Target, a MazG-like family protein: MTDPDEIVGTELERVVRRWQQLPLDRALPAVPGVAAVVQGLADAVSVARGMPLDRVPDLGPAVLMDQLAVMVYDWRQAGLPTTELADRLTALRRTLP

Starting nanobody, numbered sequentially along the chain: DVQLVESGGGLVQPGGSLRLSCAASGFVSSIKYMGWFRQAPGKEREFIGAIEVSDGIAFYAVSEKGRFTISRDNSKNTLYLQMNSLRPEDTAVYYCAAIARRYGGTRYFTYWGQGTLVTVSS

A model of the two together, with the target as the first chain:
Amino acid sequence: MTDPDEIVGTELERVVRRWQQLPLDRALPAVPGVAAVVQGLADAVSVARGMPLDRVPDLGPAVLMDQLAVMVYDWRQAGLPTTELADRLTALRRTLP
Amino acid sequence: DVQLVESGGGLVQPGGSLRLSCAASGFVSSIKYMGWFRQAPGKEREFIGAIEVSDGIAFYAVSEKGRFTISRDNSKNTLYLQMNSLRPEDTAVYYCAAIARRYGGTRYFTYWGQGTLVTVSS
């Protein structure tokens, strides 16, 4: 059985690599969908910590993958399941143009 | 603007099962998440899991996966926690929480119930 931490790392790398390959005219329409995934991870972390929800700032497509990586780190630190994180990253990868 | 009332706590033997309920009232249409926490004597409050109201999908703390199940009845605005294979270390006050807005506001706040005591003992 593949280690969930390894799956998270692999899926994150695939998402980042695919995003970096997109020309801007393909990336811009996909920004809202990717941002919604990033916001969903942030929300889950806030809920787990008993904290207010906070908006992830809109800093454009160039920063979006860094924001995703930060949320992946925060998810793990909040004690949320790695298998759920892997599933969310796999779902995100499947929606990229 | 949201009120939460937990019920279903009590004394149960190790290995037993218990279902907790949390009834929400007030500005329930503003609720985005509902969840369960617990606090054992002398310990920090611990996250168990939560459900996003919009899609009904639950997520759990890694430590609680497999024994506890969260579900929600949308028609009654009631959150449930099904607890199986209970152990003495599960003894705690269990709190319901809701992430919701105030009337006229756009910011989300955490609303807490008063808690229900679960004691797991022989």

All structures and changes in binding described here are computed predictions, not laboratory measurements.

## Y to N at position 33

Changing Y to N at position 33, in CDR1, is predicted to weaken binding greatly relative to the starting nanobody, the first reference. Y33 hydrogen-bonds to target D43 and rests against target D43, V47 and L53. With asparagine, the binder cannot be placed reliably. The short amide probably cannot replace both the ring and its hydroxyl.

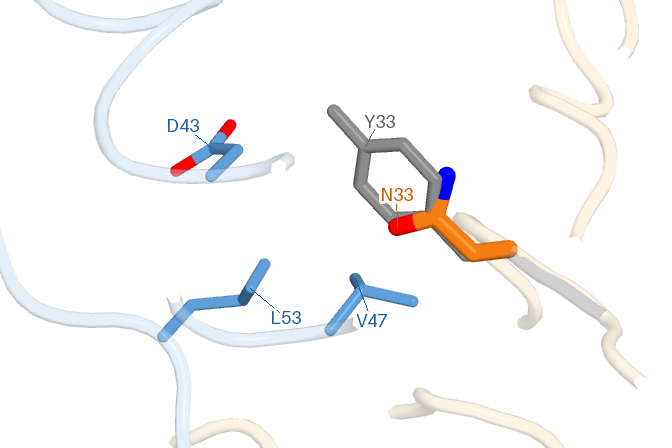
Y (gray) to N (orange) at position 33, overlaid on the reference pose, with target D43, V47 and L53 (blue). In every panel, a dashed line is a polar contact in that particular model; the text counts only contacts that most of the models share.

## K to G at position 32

Next door, K to G at position 32 is expected to reduce affinity. K32 forms a salt bridge with target D43 and leans on target L53, whereas glycine makes no consistent contact. Losing the charge, the aliphatic stem or both could explain this.

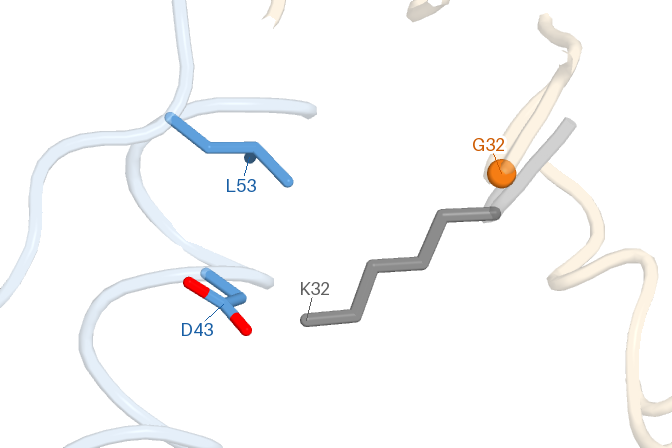
K to G at position 32, with target D43 and L53.

## F to V at position 59

In CDR2, F to V at position 59 is predicted to be deleterious. F59 covers a nonpolar patch of target A44, V47 and L80. Valine is probably too small to span it, although this design's placement is uncertain.

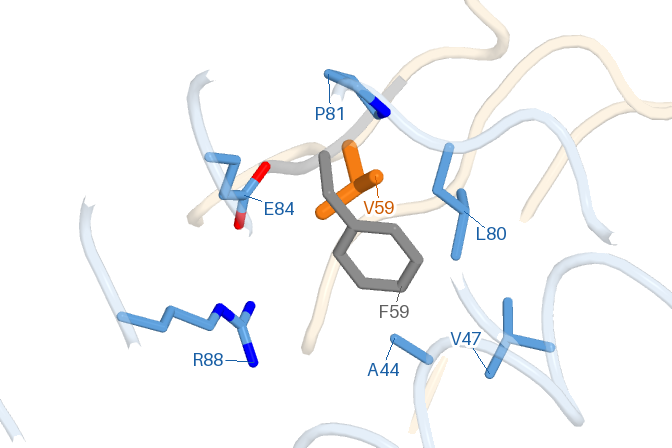
F to V at position 59, with target residues including A44, V47 and L80.

## Y to V at position 108

The design with Y to V at position 108, in CDR3, is predicted to bind much more weakly. Y108 lies against target L53, and no dependable complex emerges with valine. A broad ring may cover that leucine in a way a short side chain cannot.

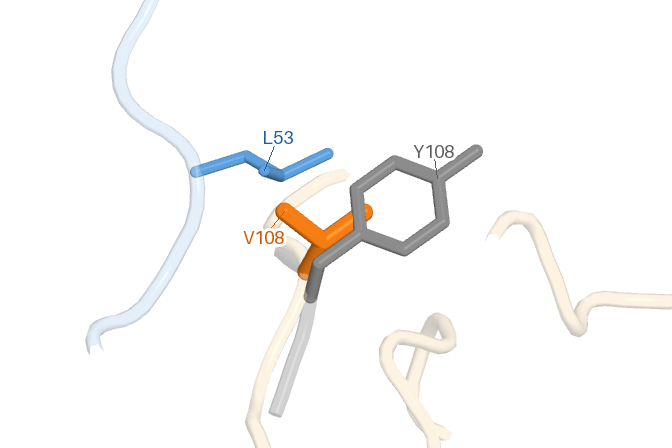
Y to V at position 108, with target L53.

## Y to I at position 108

Y to I at position 108 is also expected to reduce affinity, though less severely. The binder's placement is again uncertain. Isoleucine's extra carbon may recover some of the tyrosine's contact with target L53, but hydrophobicity alone seems insufficient.

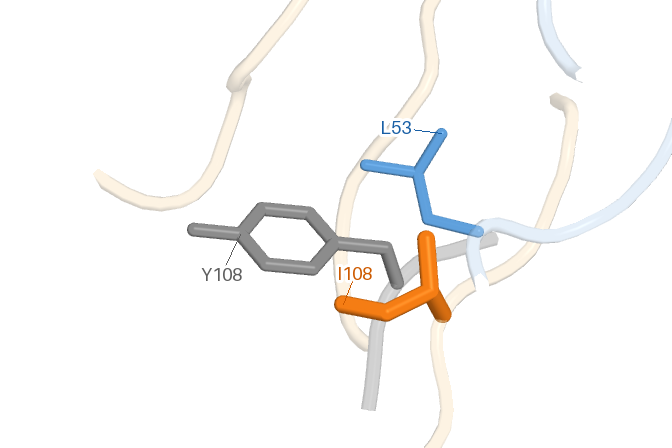
Y to I at position 108, with target L53.

## K to R at position 32

K to R at position 32 is predicted to be neutral, so the reference keeps lysine. Arginine preserves both the salt bridge to target D43 and the contact with target L53. Together with the glycine result, this suggests that either long, positive side chain serves.

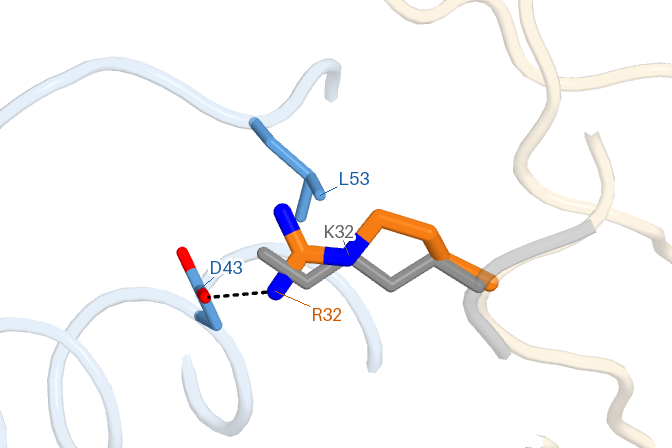
K to R at position 32, with target D43 and L53.

## T to V at position 110

With T to V at position 110, in CDR3, the nanobody is predicted to bind more tightly, and this design becomes the reference. Threonine only grazes target G50 and M51, while valine settles against both and against P52 in the same loop. Binder I99 also gains contact with target V47. Replacing a hydroxyl with a methyl at similar size probably suits this nonpolar stretch.

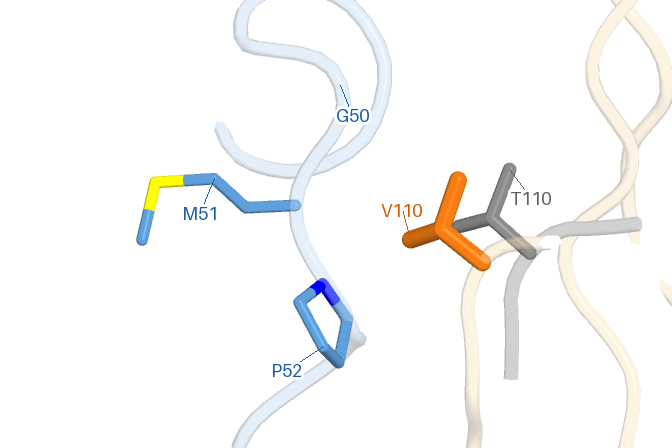
T to V at position 110, with target G50, M51 and P52.

## A to G at position 50

A to G at position 50, in the binder's CDR2, is predicted to be strongly deleterious. The alanine only brushes target V47, and the glycine design has no reliable placement. So slight a contact does not explain the loss; the methyl may instead support the binder's local structure.

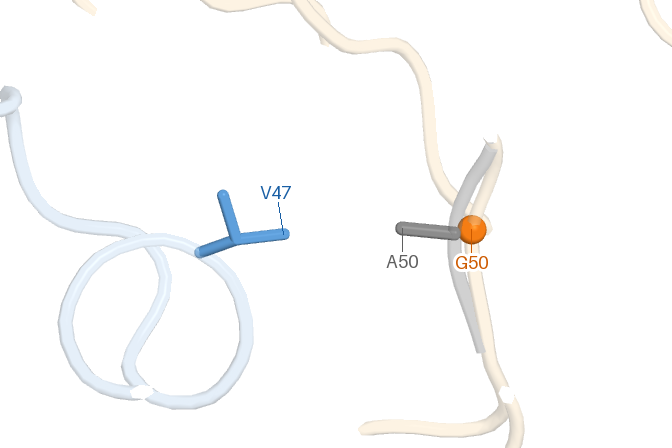
A to G at position 50, overlaid on the reference pose, with target V47.

## I to R at position 99

Changing I to R at position 99, in CDR3, is expected to leave affinity about the same, and it is not carried forward. Arginine keeps isoleucine's contacts with target V47 and L53, adds target G50, and hydrogen-bonds to the target backbone at S46, V47 and M51. Binder Y33 also regains its hydrogen bond to target D43. The cost of partly burying a charge may cancel these gains.

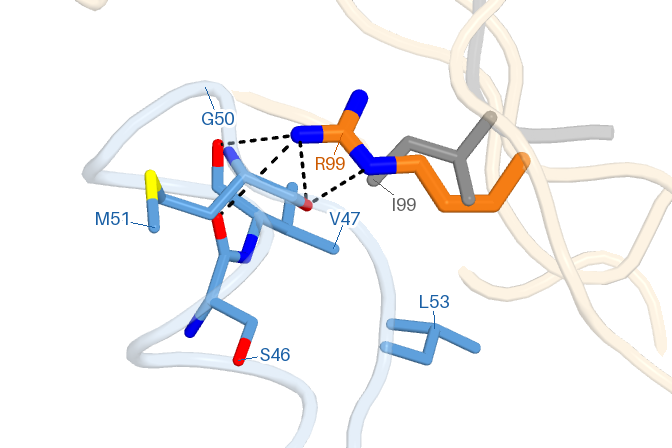
I to R at position 99, with target S46, V47, G50, M51 and L53.

## V to M at position 110

Weaker binding is predicted for V to M at position 110. Of valine's contacts with target G50, M51 and P52, methionine retains only G50. Binder K32 also loses target L53, and binder W112 loses target G50. The longer side chain seems to fit poorly and unsettle other contacts.

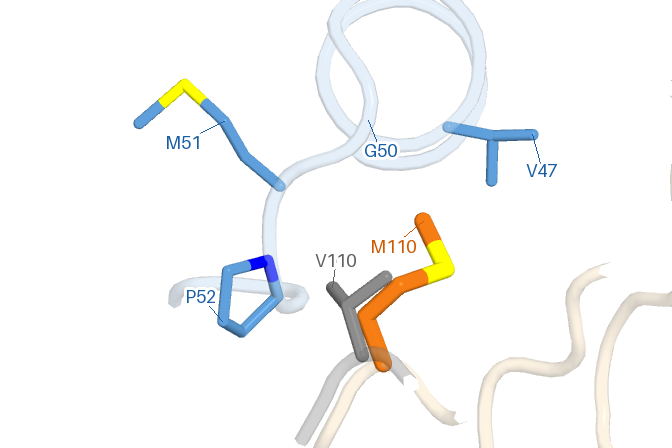
V to M at position 110, with target V47, G50, M51 and P52.

## V to S at position 110

V to S at position 110 is expected to lower affinity. Serine hydrogen-bonds to the backbone of target G50 but gives up valine's nonpolar contacts along that loop, and binder I99 loses target V47. The new bond apparently does not compensate.

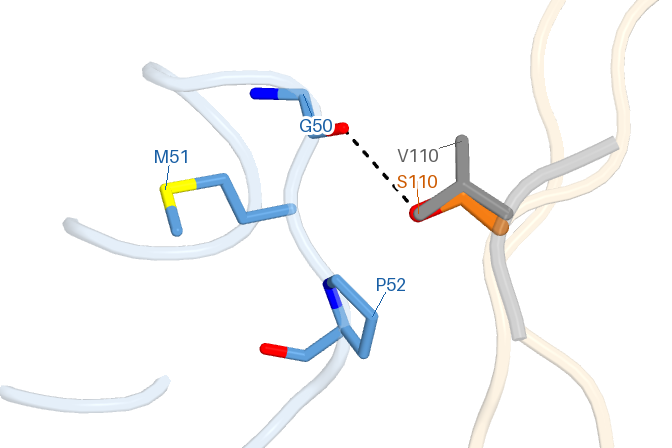
V to S at position 110, with target G50, M51 and P52.

## I to W at position 99

I to W at position 99 is expected to enhance affinity, and W99 joins V110 in the new reference. Tryptophan keeps the contacts with target V47 and L53 and adds a hydrogen bond to the backbone of target M51. Binder R107 gains a salt bridge to target D54, and the backbones of binder Y108 and target L53 form a hydrogen bond. In exchange, binder K32 loses target L53 and binder V110 loses target P52. The indole probably helps by combining a broad nonpolar face with an uncharged hydrogen-bond donor.

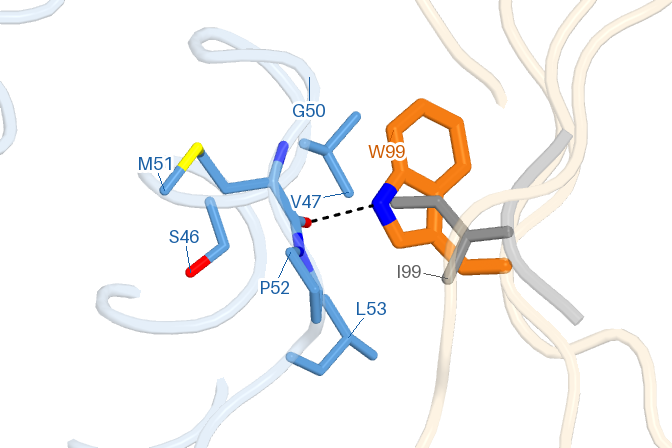
I to W at position 99, with target residues including V47, M51 and L53.

## R to H at position 107

In CDR3, R to H at position 107 is predicted to be neutral, and arginine stays. The salt bridge to target D54 disappears, leaving histidine only skimming target P52, L53 and D54. That bridge may contribute little, as is common when water competes for the charges.

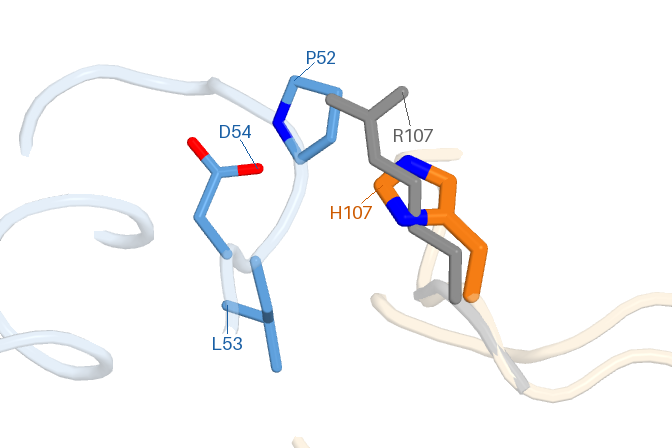
R to H at position 107, with target P52, L53 and D54.

## F to G at position 59

F to G at position 59 is expected to reduce affinity sharply. Without the ring over target A44, V47 and L80, the modelled binder sits differently, with G59 in faint contact with target L24 and L28. Like the valine result, this suggests that F59 anchors the binder.

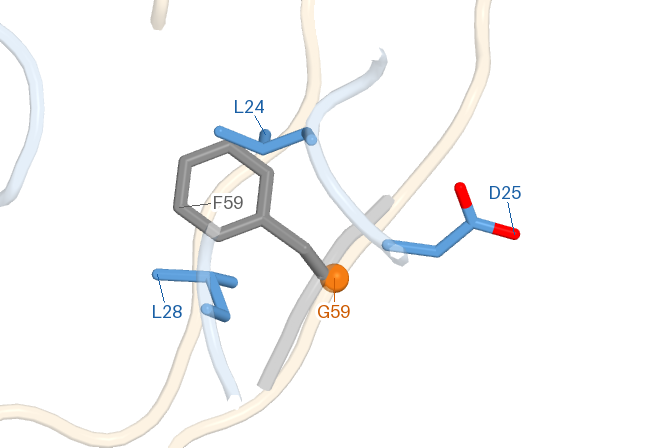
F to G at position 59, with the reference binder overlaid on the new pose and target L24, D25 and L28 shown.

## F to Y at position 109

The design with F to Y at position 109, in CDR3, is predicted to bind about as tightly as the reference, which keeps phenylalanine. Either ring makes only glancing contact with target P52, so the added hydroxyl appears to find no useful partner.

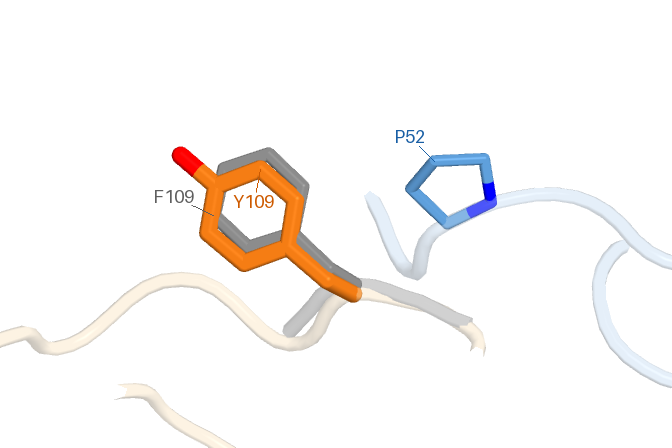
F to Y at position 109, with target P52.

## W to V at position 99

W to V at position 99 is predicted to be deleterious. Valine still meets target L53 but loses target V47 and the hydrogen bond to target M51. The backbone bond between binder Y108 and target L53 also goes, although binder V110 recovers target P52. Valine is probably too small for this site.

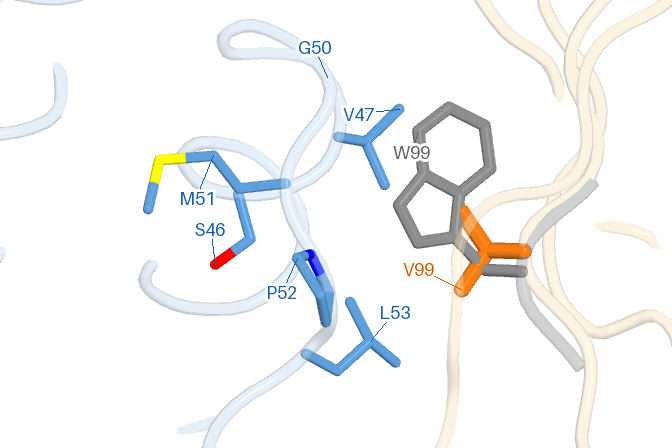
W to V at position 99, with target residues including V47, M51 and L53.

## What the predictions favor

The best design combines T to V at position 110 with I to W at position 99, and is predicted to bind much more tightly than the starting nanobody, with a confidently modelled interface.

Final sequence: DVQLVESGGGLVQPGGSLRLSCAASGFVSSIKYMGWFRQAPGKEREFIGAIEVSDGIAFYAVSEKGRFTISRDNSKNTLYLQMNSLRPEDTAVYYCAAWARRYGGTRYFVYWGQGTLVTVSS

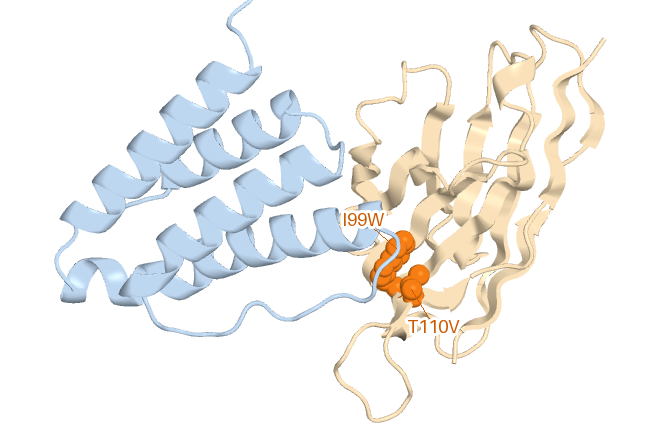
The final complex, with the target pale blue, the binder pale orange and the changed side chains, W99 and V110, as orange spheres.

The predictions favor aromatic side chains over the target's nonpolar surface: binder Y33 and W99 on target V47 and L53, binder Y108 on target L53, and binder F59 on target A44, V47 and L80. Target D43 is met by the hydroxyl of binder Y33 and a long, positive side chain at position 32. Position 110 does best with compact, nonpolar valine, although its direct contacts are not prominent in the final model. Framework F37, F47, V62 and W112 also meet the target but are untested.

The predictions argue against smaller side chains in place of the rings at binder positions 33, 59, 99 and 108, glycine at 32 or 50, and methionine or serine at 110. Positions 107 and 109 tolerate the changes tried. Extra hydrogen bonds alone do not ensure tighter predicted binding; they appear most useful when nonpolar contact is preserved and no charge has to be buried.